Designing a minibinder against a DUF1737 protein

The starting design is an 86-residue minibinder that lays two helices against a DUF1737 domain-containing protein from Paenirhodobacter enshiensis. All structures and binding changes here are computed predictions, not measurements.

Target sequence: MKFYRLLTEDDTSAFCHKVSKALSAGWELHGSPAYAFDASKGVMRCAQAVVKDVPGTAYDPSVKLGDL

Starting design: SENEAILQLVKFLVALMKAIIANYPEINKNPKLKKTFKEDIKMFEEDLKEFKEDLKKMDADSKIGKEMEAAIKEMEALLAQMKALQ

Modelled complex:
Amino acid sequence: MKFYRLLTEDDTSAFCHKVSKALSAGWELHGSPAYAFDASKGVMRCAQAVVKDVPGTAYDPSVKLGDL
Amino acid sequence: SENEAILQLVKFLVALMKAIIANYPEINKNPKLKKTFKEDIKMFEEDLKEFKEDLKKMDADSKIGKEMEAAIKEMEALLAQMKALQ
Repeated sequence: MKFYRLLTEDDTSAFCHKVSKALSAGWELHGSPAYAFDASKGVMRCAQAVVKDVPGTAYDPSVKLGDL
Repeated sequence: SENEAILQLVKFLVALMKAIIANYPEINKNPKLKKTFKEDIKMFEEDLKEFKEDLKKMDADSKIGKEMEAAIKEMEALLAQMKALQ
């Protein structure tokens, strides 16, 4: 099945590390990153959707997406 | 492949840099966001240095090598634009 993650983080190097880790694990970018002001925290927030197709799997809500 | 993952990362950073630049009017109003903007410039400088080394290891005539070279040139132009804004 195809798995989906929305990677989010404050605008720090931690965001780019999250994306890099996902790409290294075989996830692929889906669309462009989002970048928006979070007024409650006073910081910019980043988001990037990633997808991974893992053949022979079915939906299982107990799966930790970070372990795929 | 590893080269395909590196290329996706460069393309991701190019798209992120465009989004950051588009938000510069909001960033410029806020000293905390301006500090983050300067830190982002430093991060992109280091990333660009590493990507240029990665490009040297790729076949320059391959599709991936050509795409990587183009993406790096775009990243360089965006980085210059960010530096000019600060």

On the binder's first helix, Gln8 and Leu9 meet target Leu23, Phe12 sits in a largely hydrophobic patch, and Ala15 and Leu16 touch target Pro33. Ala19, Ile20 and Asn23 gather around target Tyr35. The second helix sets Leu33 against target Phe37, Val43 and Met44, and Asp40 near target Asp11.

Residues belong to the binder unless marked as the target's. Each variant is made from the current lead, the best design so far.

1. Problem: What does F12S do to the interaction? Solution: It greatly loosens the predicted interaction. Phe12 touches target Phe15, Cys16, Val19, Leu29, Pro33 and Gln48, whereas serine offers only a hydrogen bond to that glutamine. Gln8 and Leu9 also lose contacts. A small polar group probably leaves this hydrophobic patch unfilled.

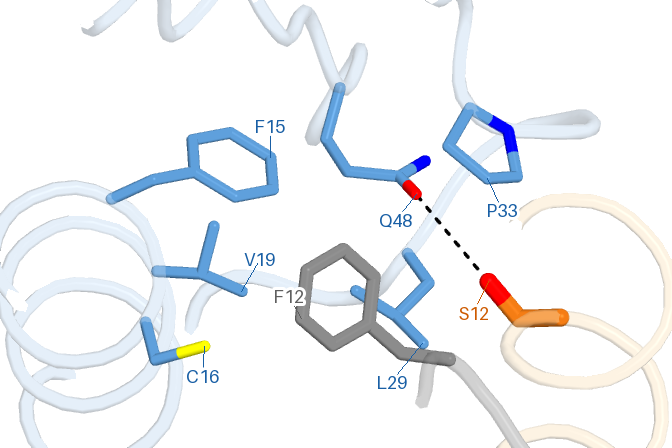
F12S is shown with target Phe15, Val19, Leu29 and Gln48, the old side chain gray, the new one orange and the target's residues blue. Only one of the repeated predictions is pictured each time, with dashes for its possible hydrogen bonds; the text follows the consensus of the predictions, so the two can differ.

2. Problem: True or false: the L16Y, N23S variant is predicted to bind less tightly than the current lead. Solution: False; modelled binding tightens, and both swaps are kept. Leu16 touches target Phe15 and Pro33, while tyrosine reaches target Phe15, Cys16, Tyr35 and Cys46 and hydrogen-bonds to target Asp11. Ser23 keeps target Tyr35 but loses target Met44. The ring's wider reach is a plausible cause, though the swaps come together.

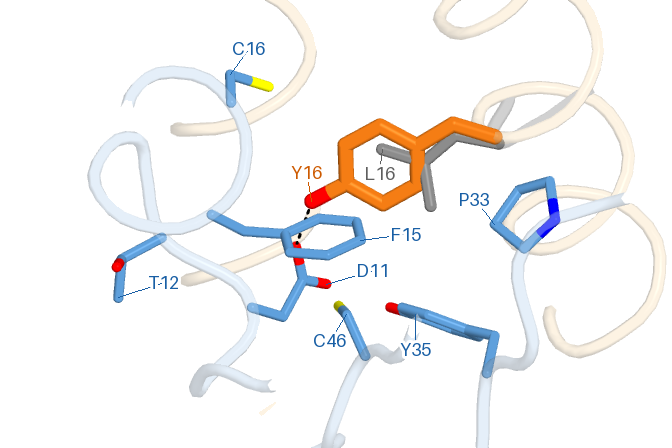
L16Y is shown with target Asp11, Phe15, Cys16, Tyr35 and Cys46.

3. Problem: How does a variant with S23E, L33Q and D40N fare? Solution: It is predicted to fare far worse. Leu33 covers target Phe37, Val43 and Met44, but glutamine retains only the methionine. Glu23 adds target Met44, and Asn40 hydrogen-bonds to target Asp11. Lost hydrophobic packing may outweigh these gains, or the new charge at 23 may hurt.

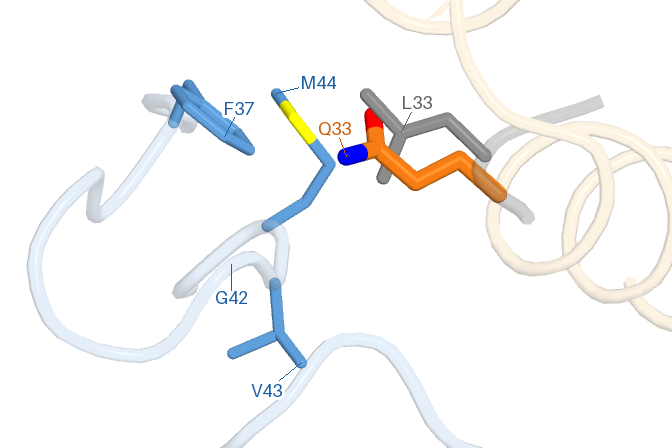
L33Q is shown with target Phe37, Val43 and Met44.

4. Problem: What do A5L and A15V do to the interaction? Solution: They loosen it sharply in the prediction. Leu5 rests on target Leu23, which alanine only grazes, and Val15 stays on target Pro33, but Phe12 loses target Cys16. Extra bulk at either position may nudge the helix out of place.

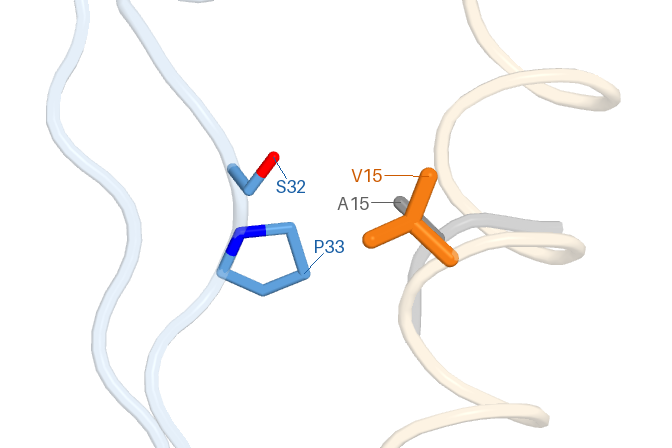
A15V is shown with target Ser32 and Pro33.

5. Problem: True or false: I20W with D40H weakens predicted binding. Solution: True, by a large margin. Ile20 normally lies on target Tyr35 and Asp40 near target Asp11, but this variant cannot be placed reliably, so its contacts are unknown. Tryptophan may be too bulky here, although histidine could share the blame.

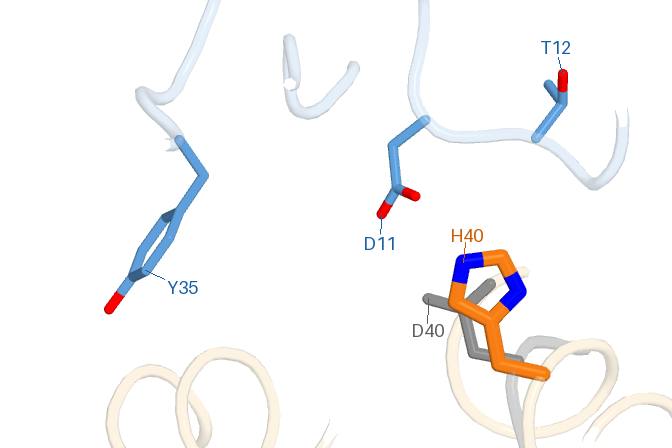
D40H is shown with target Asp11, Thr12 and Tyr35.

6. Problem: How does L9F fare against the current lead? Solution: It fares better in the prediction and becomes the lead. Leu9 touches target Ser20 and Leu23 at this stage; phenylalanine keeps both and adds target Cys16. The broader ring seems to cover more of the target's helix.

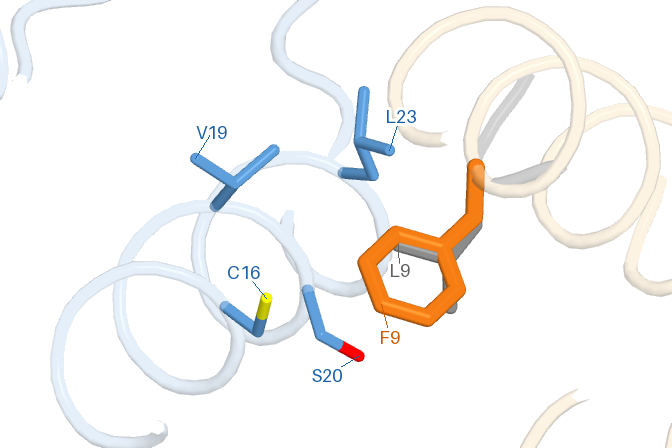
L9F is shown with target Cys16, Ser20 and Leu23.

7. Problem: What effect do E26L and E46G have? Solution: They tighten the modelled interaction, and both carry forward. Glu26 touches target Phe37, and leucine adds target Met44, while Ala5 settles onto target Leu23. A nonpolar side chain probably suits these greasy neighbours better than a carboxylate. Position 46 has no lasting target contact either way, so its share is unknown.

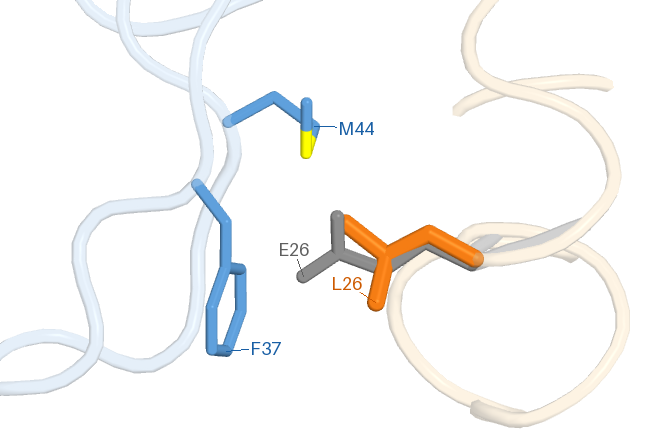
E26L is shown with target Phe37 and Met44.

8. Problem: True or false: F9I, F12Y and L26H together weaken predicted binding. Solution: True, and severely. No dependable pose emerges. All three original residues cover hydrophobic surface, including target Leu23, Phe15 and Phe37. Burying a hydroxyl at 12 could be costly, but so could losing the ring at 9 or adding polarity at 26.

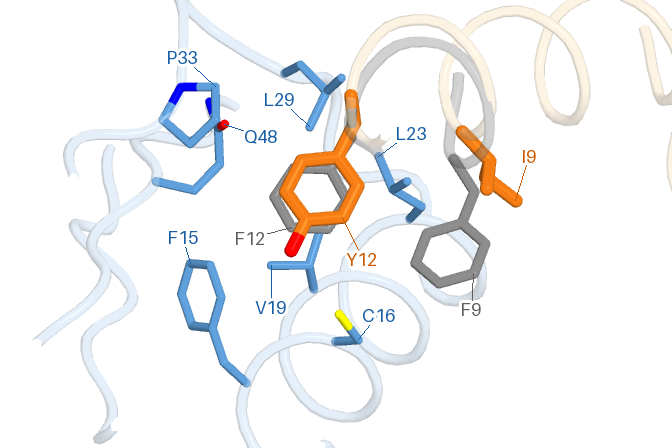
F12Y and F9I are shown with target Phe15, Cys16, Val19 and Leu23.

9. Problem: How does Y16V with L33R fare? Solution: Far worse, by prediction, with no trustworthy placement. Valine is probably too short to replace Tyr16's packing and its bond to target Asp11. Arginine brings charge to where Leu33 meets target Phe37, Val43 and Met44. Either swap could account for the loss.

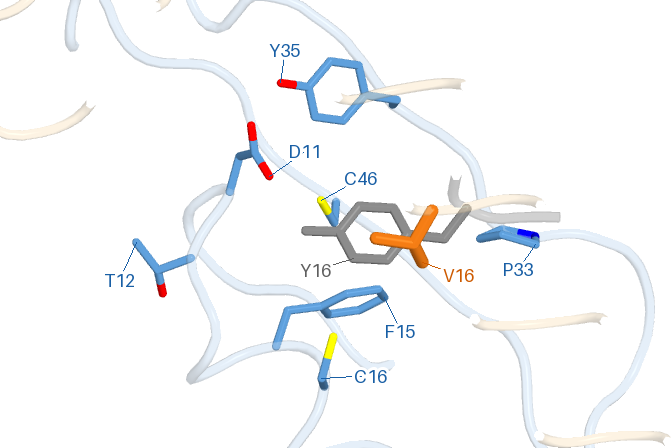
Y16V is shown with target Asp11, Phe15, Tyr35 and Cys46.

10. Problem: What do V10A, D40N and F51L do to the interaction? Solution: They are predicted to tighten it, and all three join the lead. Asp40 holds a negative charge near target Asp11, while neutral Asn40 hydrogen-bonds to it. Gln8 gains packing on target Leu29 and Phe12 on target Cys16, though Phe9 loses target Ser20. Positions 10 and 51 make no consistent target contact, so relief of repulsion is the likeliest explanation. Still, D40N is not isolated, and it does not rescue variant 3.

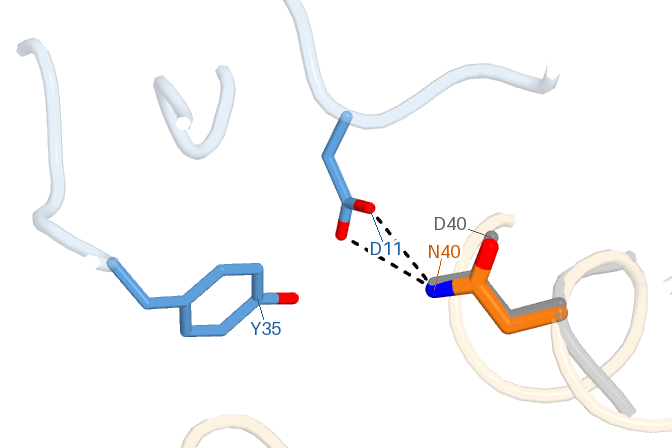
D40N is shown with target Asp11 and Tyr35.

11. Problem: True or false: S23N weakens predicted binding. Solution: False; it is roughly equal, and Ser23 stays. Asparagine keeps target Tyr35 and regains target Met44 without clear benefit. This suggests that L16Y supplies the gain in variant 2.

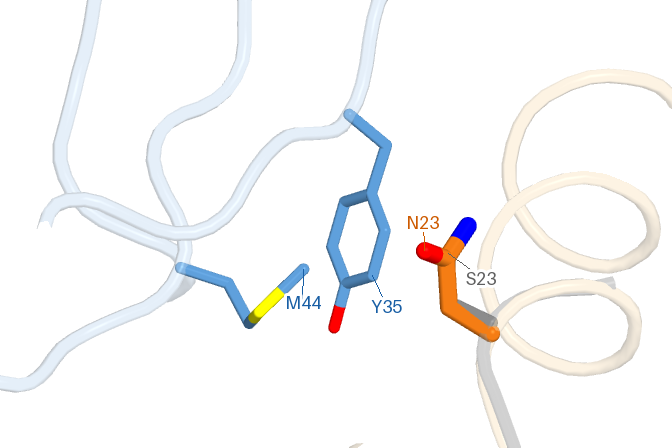
S23N is shown with target Tyr35 and Met44.

12. Problem: How does F9L with Y16R fare? Solution: Its predicted binding is far worse. Leu9 only brushes the target helix that Phe9 covers. Arg16 forms a salt bridge with target Asp11 and a hydrogen bond to the backbone of target Thr12, but gives up target Tyr35 and Cys46. The polar gains apparently cannot repay the packing lost at both positions.

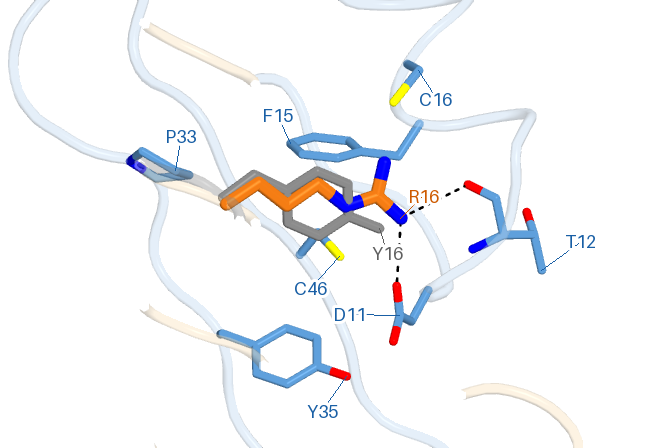
Y16R is shown with target Asp11, Thr12, Tyr35 and Cys46.

13. Problem: What do Y16F and A19I do to the interaction? Solution: Nothing notable; the modelled interaction holds, and neither is kept. Phe16 loses the bond to target Asp11 but preserves the ring's packing and adds target Pro33. Ile19 adds target Ala34 alongside target Tyr35. The ring seems to matter more than its hydroxyl, unless isoleucine compensates.

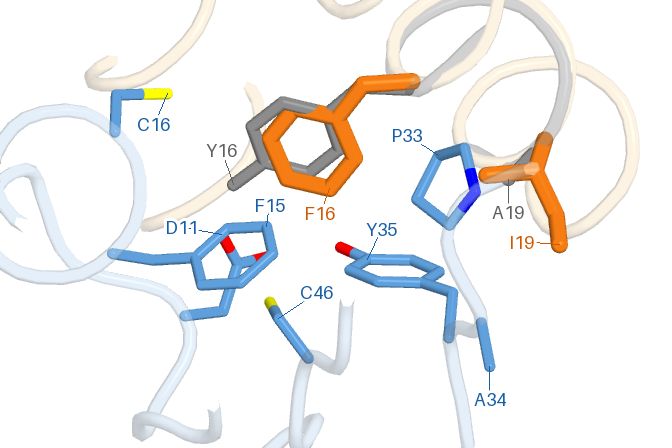
Y16F and A19I are shown with target Asp11, Pro33, Ala34 and Tyr35.

14. Problem: True or false: F9Y is expected to bind less tightly than the current lead. Solution: False; predicted binding is about equal, and Phe9 remains. Both rings lie on target Cys16 and Leu23, so the hydroxyl appears to be tolerated without contributing.

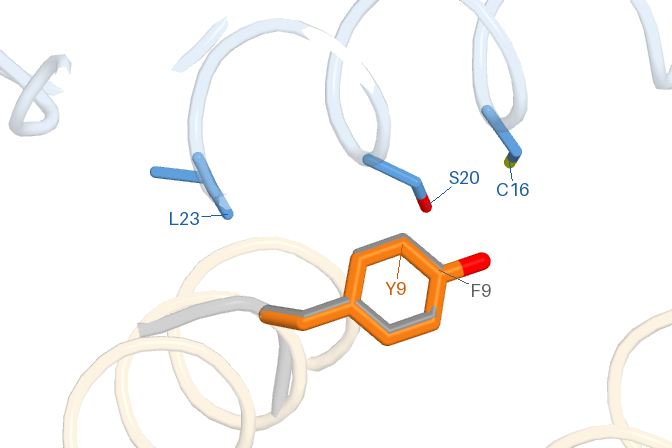
F9Y is shown with target Cys16, Ser20 and Leu23.

15. Problem: How does A19V fare? Solution: About equally in the prediction, leaving the lead unchanged. Valine touches target Tyr35 just as alanine does. There seems to be room for a little more bulk, but no reward for it.

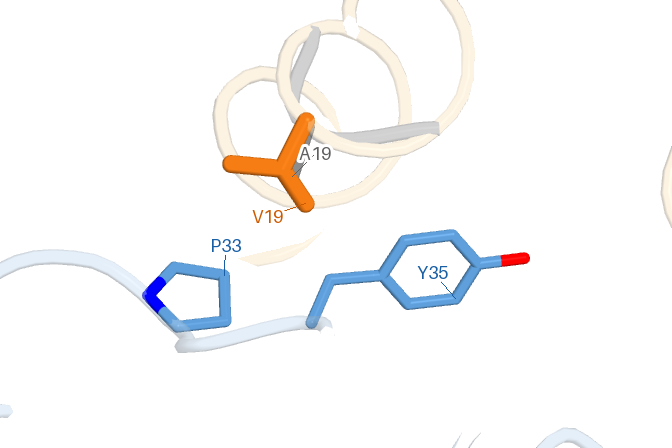
A19V is shown with target Pro33 and Tyr35.

16. Problem: What effect do I20M and N30Y have? Solution: The computed interaction hardly changes, and neither is adopted. Flexible methionine takes over isoleucine's contact with target Tyr35. In the binder's loop, Tyr30 leans on target Phe37, which Asn30 only skims, yet the added contact brings no evident gain.

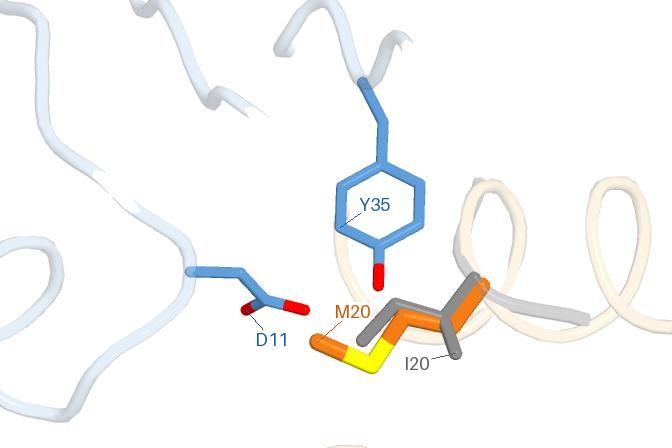
I20M is shown with target Asp11 and Tyr35.

17. Problem: True or false: Q8I with I20Y weakens predicted binding. Solution: True, greatly, and the pose becomes uncertain. In the lead, Gln8 lies along target Leu23 and Leu29, and Ile20 on target Tyr35. Together with variant 5, this hints that position 20 cannot house a large ring, although both variants carry a second swap.

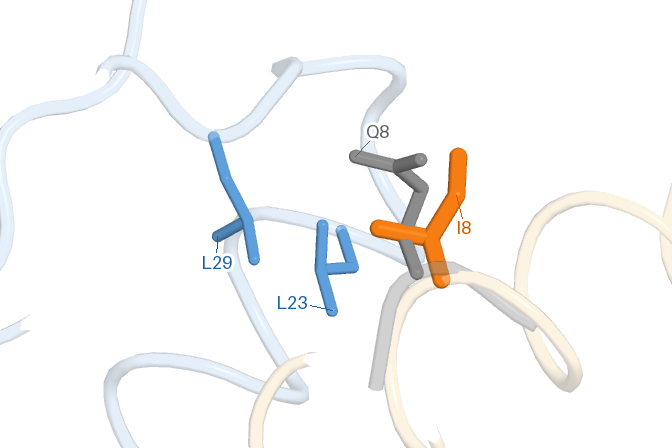
Q8I is shown with target Leu23 and Leu29.

18. Problem: How does A15L with Y16L fare? Solution: It is predicted to fare worse. Leu15 adds target Ser32 to its contact with target Pro33, but Leu16 trades all of tyrosine's partners for that same proline, and Ala19 loses target Tyr35. The missing ring is the probable cause, though bulk at 15 may contribute.

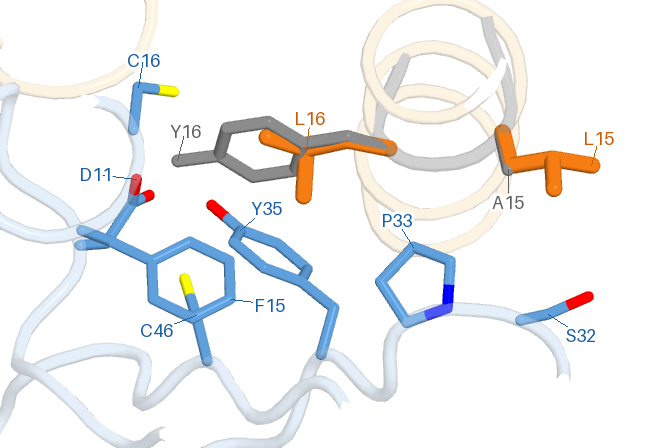
Y16L and A15L are shown with target Phe15, Ser32, Pro33 and Tyr35.

19. Problem: What do A15G and A19V do to the interaction? Solution: It is predicted to hold, and the lead stands. Gly15 nearly loses touch with target Pro33, while Val19 reaches that proline as well as target Tyr35. Valine may fill the space left by the missing methyl group.

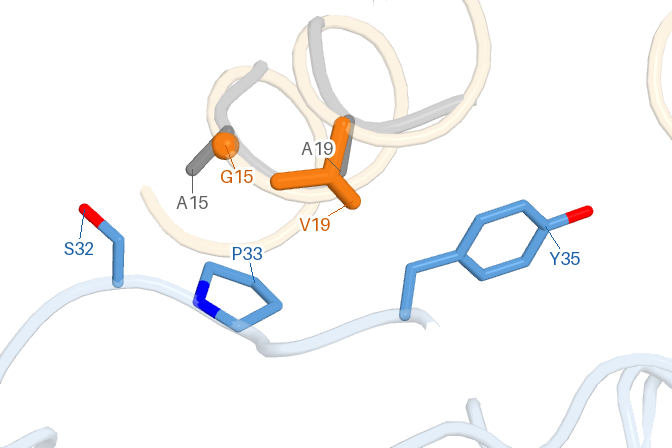
A19V and A15G are shown with target Ser32, Pro33 and Tyr35.

The best design overall is variant 10, which carries L9F, V10A, L16Y, N23S, E26L, D40N, E46G and F51L. It is predicted to bind far better than the start, with a confidently modelled interface.

Final design: SENEAILQFAKFLVAYMKAIIASYPLINKNPKLKKTFKENIKMFEGDLKELKEDLKKMDADSKIGKEMEAAIKEMEALLAQMKALQ

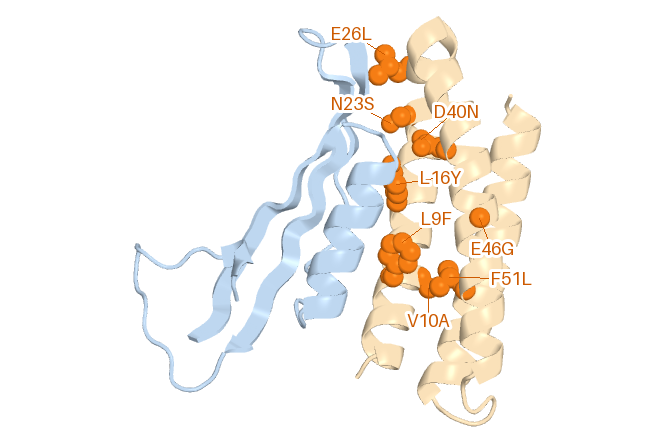
The final complex is shown with the target pale blue, the binder pale orange and side chains that differ from the start as orange spheres.

The predictions favor three aromatic side chains along the binder's first helix: phenylalanine or tyrosine at 9 against target Cys16 and Leu23, phenylalanine at 12 in the patch around target Phe15 and Val19, and tyrosine or probably phenylalanine at 16, reaching target Tyr35 and Cys46. Combined swaps also support leucines at 26 and 33 beside target Phe37 and Met44, and a neutral hydrogen-bonding asparagine at 40 facing target Asp11.

Between these anchors, the predictions favor a small residue at 15 and accept modest nonpolar ones at 19, isoleucine or methionine at 20, and serine or asparagine at 23. The clearest thing to avoid is a small polar residue at 12. Less certainly, because the swaps come in groups, avoid losing the ring at 16, adding a ring at 20, enlarging 15, or making 33 polar or charged.